User: The target is a transcriptional regulator from Gammaproteobacteria: MSITALDKAISNCNGQTALAERINQLSKKTKKLKQSNIFKWRQLGAVPAAWVLDVEIASGVPCWELRPDIYPPERFKYKTSFYLS

The starting nanobody, numbered sequentially along its chain, is: EVQLVESGGGLVQPGGSLRLSCAASGFTIIDYAMSWVRQAPGKGLEWIGEIIGRDIIDYNPSLKSLVTISRDNSKNTLYLQMNSLRAEDTATYYCTALPLRGGPYGGRTVYWGQGTTVTVSS

Here is the predicted structure of the unmutated complex.
């Protein structure tokens, strides 16, 4: 099984609990994540759209790796000024 | 061959409603994260909402009151119901599909439809 972008994000934060806690520290959302939320995302196979940018901020894994269907690499990786300008 | 074909776009008056369809072939939509995305003229992409597996339907908070995503698994078709449309909802609307598990070709290939254009104008 290949390593997913979510698995990379978990590793970068040293675990599912740590990822959830870092998101909670950095996010402006009132909902607080638990390890069980991250576990569920891993089982599902996708980070939900509402959390992609929070995972990016917390882990450094880019949104185009986490959800390329929402943040296509050709618009963010190759046309970097398109979204950020 | 994997295909997504959007339909149902057109001209609609402000305050009106419209239902878009996305017919999928070459894969089963329940195995994919299915999303609606739109792009207004001269603007970037805007995520509308998703349906993932059996458990998740979620929306862009700014659009939540205006849209409903559903699917008909027997027709392998995704739907977007839009209500109370405004001029700023004028855009090309796309459906997308992201496989929930890695495929035999390595990473995850994202499939896009051609888009269907919605114009909200009086």
């Amino acid at each position: 099984m290949s390593i997913t972008a979510l698995d990379k994000a978990i590793s970068n934060c040293n675990g599912q609990t740590a990822l959830a806690e870092r998101i909670n520290q950095l996010s402006k959302k009132t909902k607080k994540l638990k390890q069980s939320n991250i576990f569920k995302w891993r089982q599902l196979g996708a980070v939900p759209a509402a959390w992609v940018l929070d995972v990016e901020i917390a882990s450094g894994v880019p949104c185009w790796e986490l959800r390329p269907d929402i943040y296509p690499p050709e618009r963010f990786k190759y046309k970097t000024s398109f979204y950020l300008s | 061959e994997v295909q997504l074909v959007e339909s149902g776009g057109g001209l609609v008056q402000p305050g009106g409603s419209l239902r878009l369809s996305c017919a999928a072939s070459g894969f089963t939509i329940i195995d994919y994260a299915m999303s609606w995305v739109r792009q207004a003229p001269g603007k970037g992409l805007e995520w509308i909402g998703e349906i993932i597996g059996r458990d998740i339907i979620d929306y862009n908070p700014s659009l939540k009151s205006l849209v409903t995503i559903s699917r008909d698994n027997s027709k392998n078709t995704l739907y977007l119901q839009m209500n109370s449309l405004r001029a700023e909802d004028t855009a090309t609307y796309y459906c997308t599909a992201l496989p929930l598990r890695g495929g035999p070709y390595g990473g995850r290939t994202v499939y896009w439809g051609q888009g269907t254009t919605v114009t909200v104008s009086s």

Advisor: All structures and binding outcomes here are computed predictions, not measurements.

User: Does a variant with R to F at position 54 and R to G at position 108 bind more tightly or more loosely than the starting nanobody?

Advisor: More loosely, by prediction. Binder R54 has no steady contact, but R108 in CDR3 hydrogen-bonds to the backbone of target G45. Losing that side chain may explain the drop, though the variant's placement is uncertain. The start remains the working design.

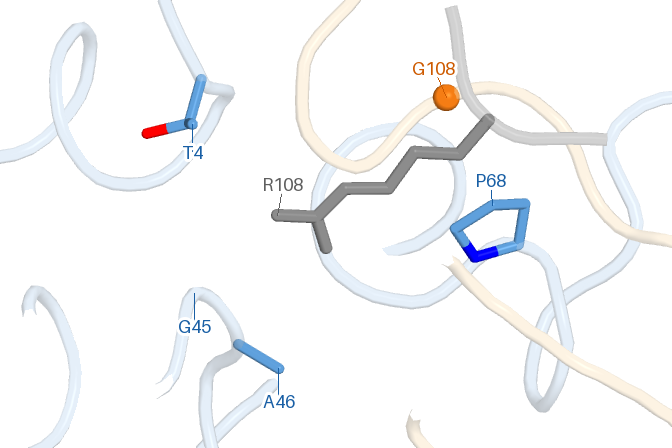
R to G at position 108, with the old side chain gray, the new residue orange, and target T4, G45, A46 and P68 blue. The close-ups each come from a single predicted structure, whose polar contacts are dashed; the text goes by what most predictions agree on, which may be fewer bonds.

User: Are E to R at position 50 and R to T at position 108 expected to increase affinity?

Advisor: No, a large decrease is expected. Binder E50 in CDR2 forms a salt bridge with target R67 and hydrogen-bonds to the backbone of target A49. No reliable pose emerges, but arginine would plausibly turn that attraction into repulsion.

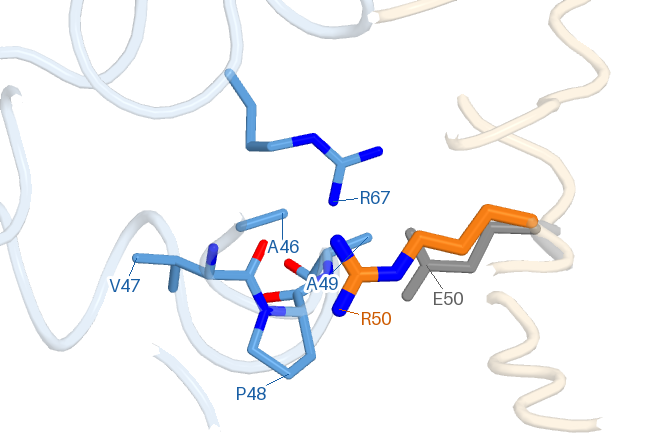
E to R at position 50, overlaid on the earlier pose near target A49 and R67.

User: With L to F at position 100 and R to L at position 101, does the nanobody keep, gain or lose binding?

Advisor: It is predicted to lose binding. Binder L100 only grazes the target, while R101 hydrogen-bonds to the backbone of target Q43 and L44. A leucine side chain cannot make those bonds, a possible cause, although the new contacts are uncertain.

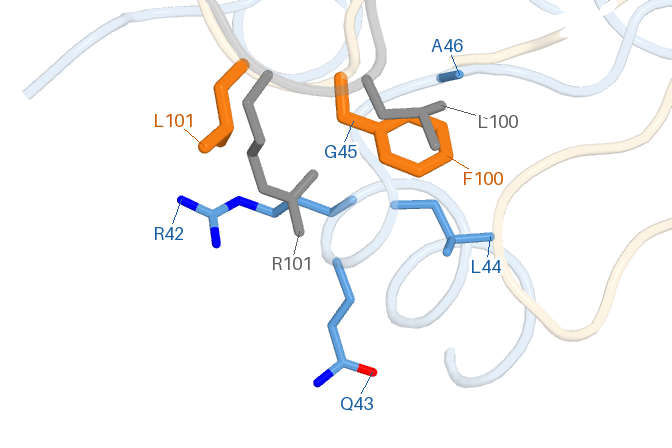
L to F at position 100 and R to L at position 101, beside target R42 through A46.

User: Up, down or flat: how do T to L at position 96 and L to P at position 98 affect binding?

Advisor: Sharply down, in the prediction. Binder T96 brushes target D69, and L98 rests against target P68 and D69. The variant has no dependable placement; proline may distort CDR3, but its effect cannot be separated from the other mutation's.

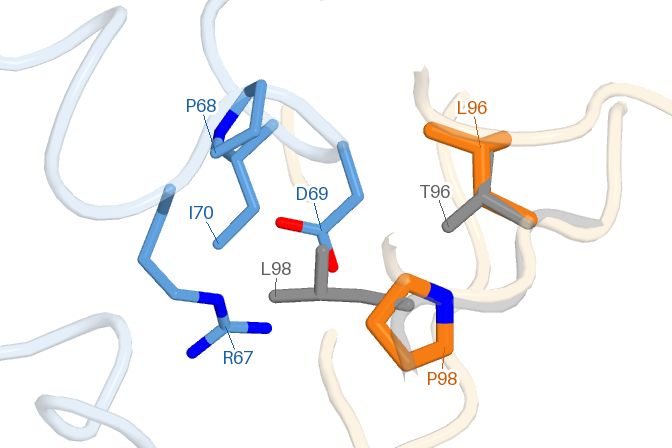
T to L at position 96 and L to P at position 98, overlaid on the earlier pose near target R67 through I70.

User: Tell me if A to F at position 33 and V to I at position 110 compromise binding.

Advisor: They don't; they are predicted to strengthen it. In CDR1, A33 hardly reaches target R67 and D69, whereas F33 lies against target L44, A46 and R67, suggesting that the ring fills unused space. Binder I110 keeps valine's contacts with target P68 and D69.

The pose also shifts: binder W47 gains target A50, binder L98 loses target P68, and binder R101 bonds to the backbone of target R42, despite their like charges. Both mutations enter the working design.

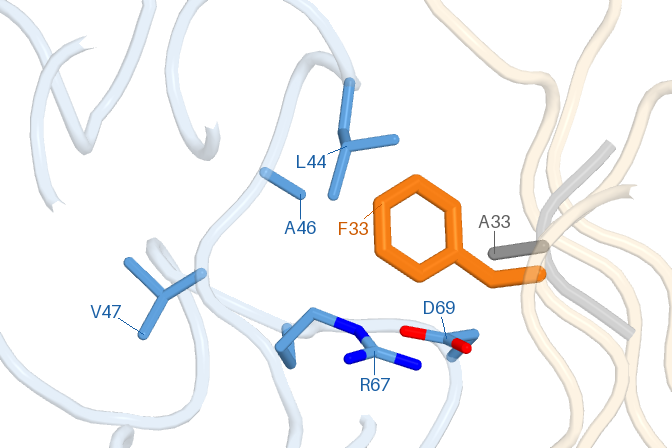
A to F at position 33, with target L44, A46 and R67.

User: If F to M at position 33 and L to Y at position 98 go in, is the complex more or less stable?

Advisor: Much less stable, as modelled. Binder F33 and L98 both touch target R67. Flexible methionine may replace the ring poorly, and tyrosine may crowd the site, but there is no trustworthy pose to confirm either.

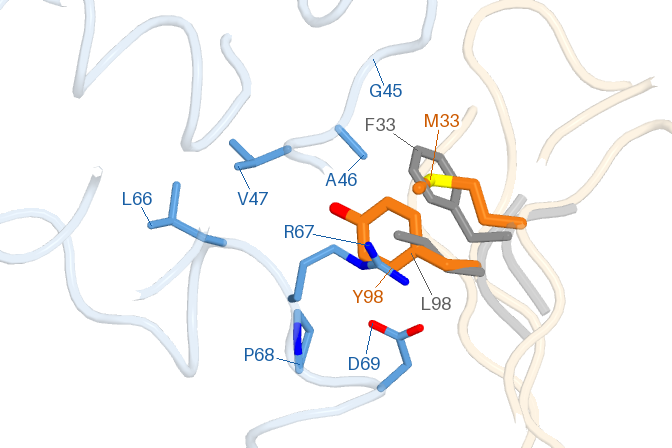
F to M at position 33 and L to Y at position 98, near target A46, R67 and D69.

User: Is binding tighter or looser with S to D at position 35 and L to I at position 98?

Advisor: Far looser than the working design, by prediction. Binder S35 hydrogen-bonds to target R67, and binder L98 contacts target R67 and D69. The new arrangement is unresolved. Aspartate might seem to suit arginine, but burying a charge near target D69 could be costly.

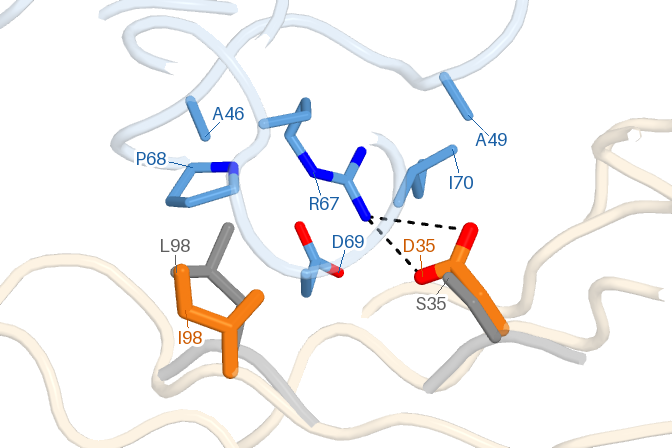
S to D at position 35 and L to I at position 98, near target R67, D69 and I70.

User: Should F to W at position 33 and R to N at position 101 raise affinity?

Advisor: No, a large fall is expected. Binder R101 now forms a salt bridge with target D7 and runs along target R42 through G45. Asparagine may be too short for that, and tryptophan too large for F33's space, though the variant finds no convincing pose.

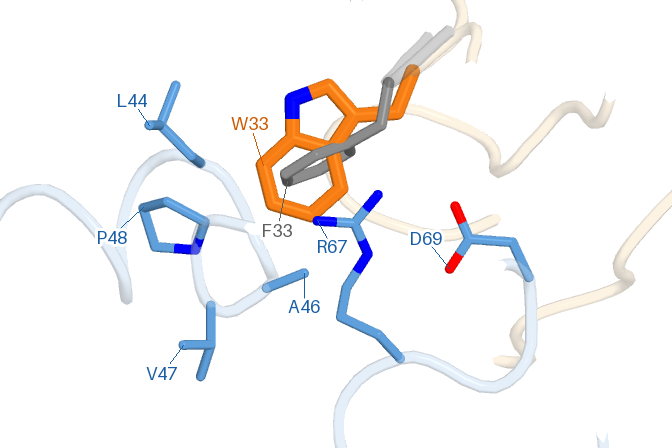
F to W at position 33, with target L44, A46, P48 and R67.

User: Is a variant with G to S at position 103 and Y to G at position 105 likely to keep, gain or lose binding?

Advisor: A gain is predicted. Neither CDR3 position touches the target steadily before or after, so the contacts do not explain it. Both mutations join the working design.

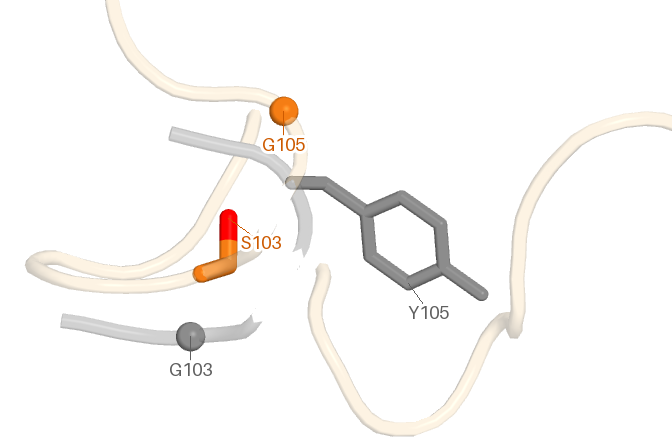
G to S at position 103 and Y to G at position 105, with no target residue close enough to draw.

User: Up, down or flat for I to A at position 52 and L to N at position 100?

Advisor: Predicted binding goes far down. Binder I52 covers target L44 and P48, and binder L100 also meets L44. Alanine loses steady contact and asparagine only skims L44, while the pose shifts and binder T96 leaves target D69. Hydrophobic cover for L44 appears to matter.

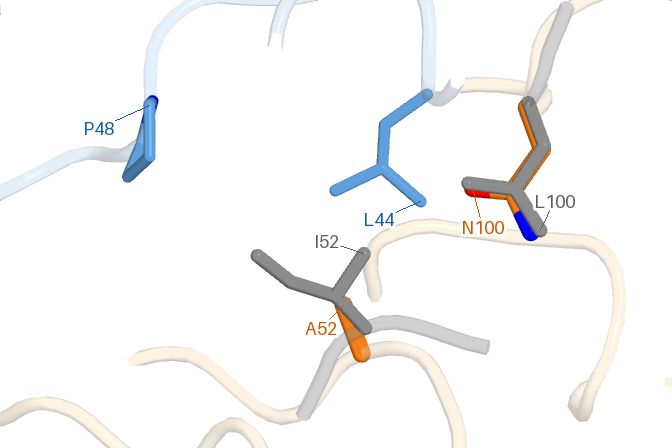
I to A at position 52 and L to N at position 100, beside target L44 and P48.

User: Do S to R at position 35 and R to K at position 108 compromise binding?

Advisor: Yes, severely, in the prediction. Binder R108 by now only grazes target T4 and E65, so suspicion falls on replacing S35 with a long, positive side chain beside target R67. The variant cannot be placed reliably.

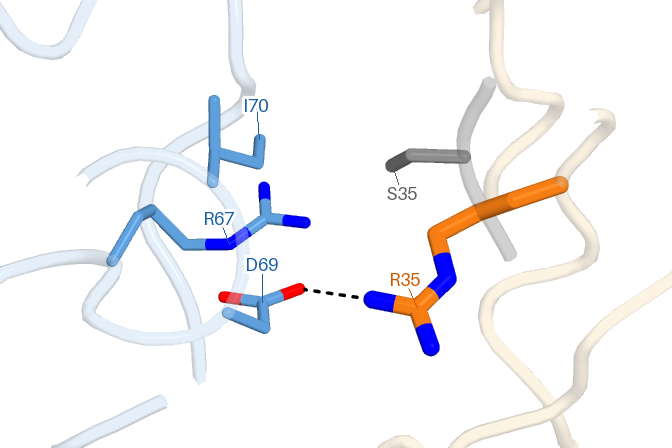
S to R at position 35, near target R67, D69 and I70.

User: Would I to Y at position 52 and P to Y at position 104 make the complex more or less stable?

Advisor: Less stable, as computed. Binder Y52 still touches target L44 and P48, and position 104 still has no steady contact. However, binder F33 loses target L44, binder S35 loses target R67, and binder L45 loses target F76. Added bulk may unsettle the wider fit.

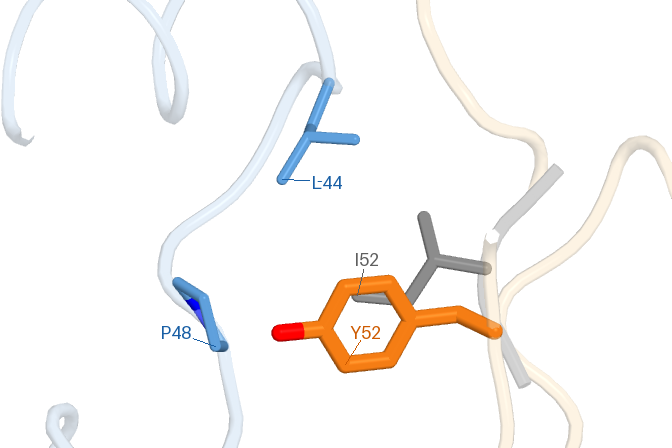
I to Y at position 52, beside target L44 and P48.

User: Does the nanobody hold more tightly or more loosely with S to W at position 35 and R to N at position 101?

Advisor: Far more loosely, by prediction. The new contacts are unclear, but tryptophan probably cannot fit where binder S35 bonds to target R67. Asparagine may also fall short of target R42 and Q43, which binder R101 reaches.

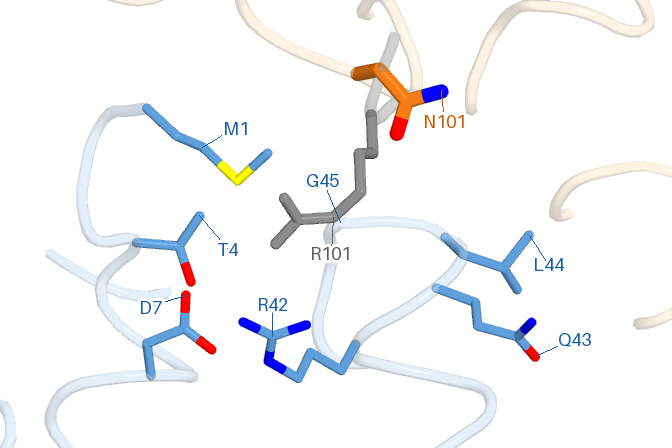
R to N at position 101, near target D7 and R42 through G45.

User: Is higher affinity expected from I to L at position 29 and L to K at position 98?

Advisor: Yes, an increase is expected. Binder position 29 has no steady contact either way. K98 keeps leucine's packing against target R67 and D69 and adds A46, while binder T96 gains a hydrogen bond to D69's backbone. Lysine's reach may help, as may its charge near D69, though no salt bridge appears and neither mutation is tested alone. The working design takes both.

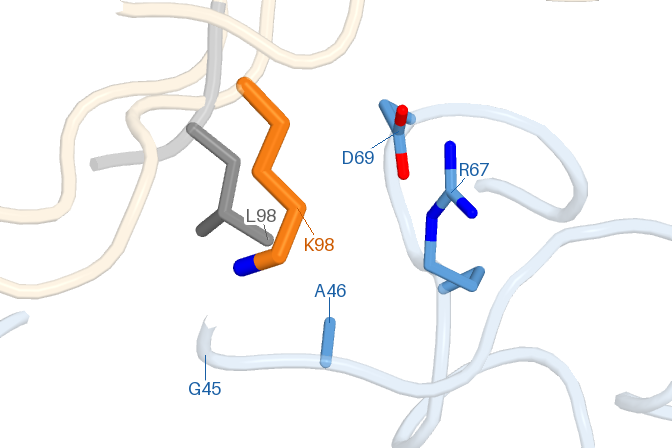
L to K at position 98, with target A46, R67 and D69.

User: With F to E at position 33 and K to S at position 98, is binding kept, gained or lost?

Advisor: A heavy loss is predicted. Binder F33 and K98 together cover target L44, A46, R67 and D69. No clear pose results, but glutamate and serine would offer much less nonpolar surface there.

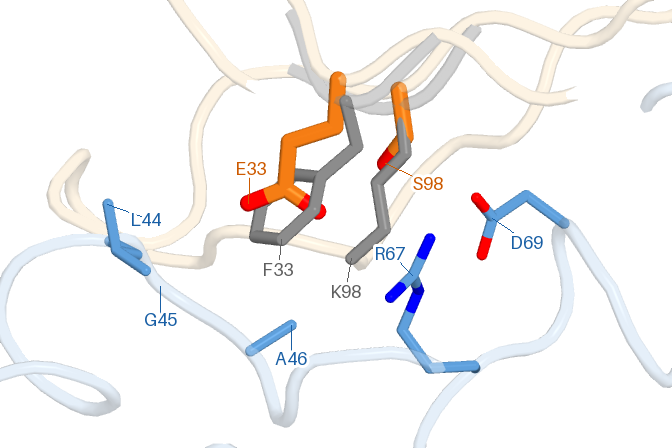
F to E at position 33 and K to S at position 98, overlaid on the earlier pose near target L44, A46, R67 and D69.

User: Up, down or flat with L to R at position 100 and I to N at position 110?

Advisor: Steeply down, as modelled. Binder R100 only brushes target L44, where leucine packs, and binder N110 keeps target D69 but loses P68. Binder S35 also loses target R67, and binder I52 loses L44. Polar side chains seem poorly suited to these nonpolar contacts.

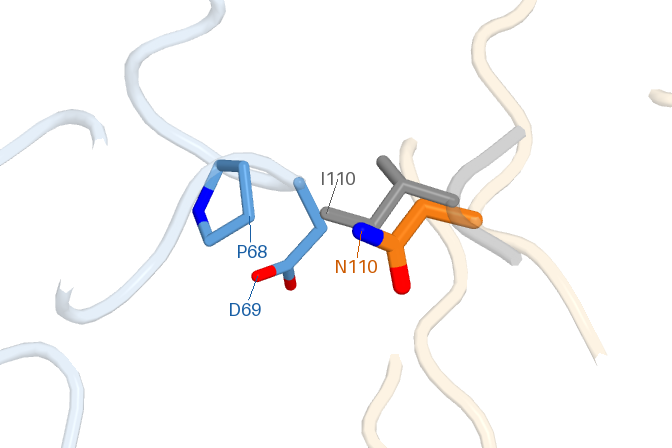
I to N at position 110, beside target P68 and D69.

User: Tell me if S to T at position 35 and I to T at position 110 compromise binding.

Advisor: Yes, predicted binding suffers greatly. Binder T35 keeps the bond to target R67 and adds I70, and binder D58 gains target A50. But binder T110 loses target P68, binder K98 loses target A46, and binder T96 loses its bond to target D69. The losses apparently outweigh the gains.

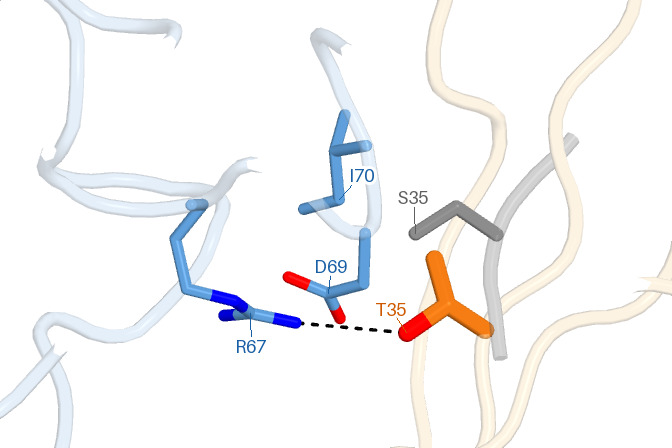
S to T at position 35, with target R67, D69 and I70.

User: Is the complex more or less stable with R to H at position 101 and I to W at position 110?

Advisor: Much less stable, by prediction. Binder H101 keeps the backbone-to-backbone bond with target L44 and sits against L44 and G45, but gives up arginine's contacts with target R42 and Q43. Binder W110 retains target P68 and D69, yet binder S35 loses target R67 and binder V37 loses target I70, perhaps because the large ring disturbs the fit.

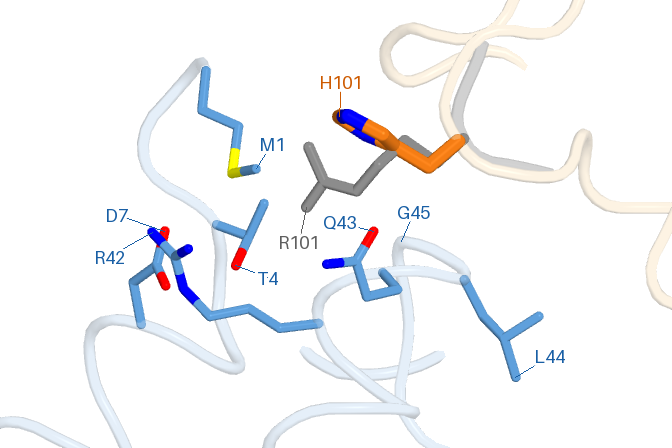
R to H at position 101, near target R42 through G45.

User: Which design comes out best overall?

Advisor: The working design carrying L29, F33, K98, S103, G105 and I110. It is predicted to bind far better than the start, with a confidently modelled interface.

Its sequence is: EVQLVESGGGLVQPGGSLRLSCAASGFTLIDYFMSWVRQAPGKGLEWIGEIIGRDIIDYNPSLKSLVTISRDNSKNTLYLQMNSLRAEDTATYYCTAKPLRGSPGGGRTIYWGQGTTVTVSS

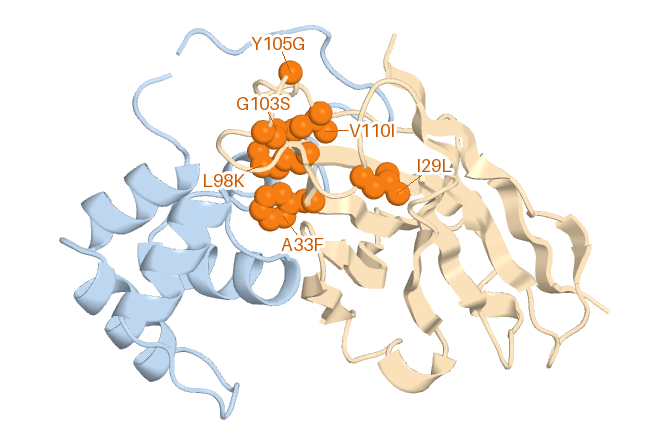
The final complex, with the target pale blue, the binder pale orange and side chains that differ from the start as orange spheres.

User: What does this target want from a binder?

Advisor: The predictions favor close coverage of two target stretches. Around target R67 through I70, they favor phenylalanine at binder position 33, a small hydrogen-bonding serine at 35, an acidic side chain at 50, threonine at 96, lysine at 98 and a medium-sized hydrophobic residue at 110. Around target R42 through P48, they favor aliphatic residues at binder positions 52 and 100, with arginine at 101 reaching the target's backbone. Binder framework residues V37, L45, W47 and W112 supply further packing.

They disfavor charge or bulk at binder position 35, charge reversal at 50, proline at 98, shorter residues at 101, and polar or oversized replacements at 33, 52, 100 and 110. Every variant pairs two mutations, so these single-position preferences remain inferences.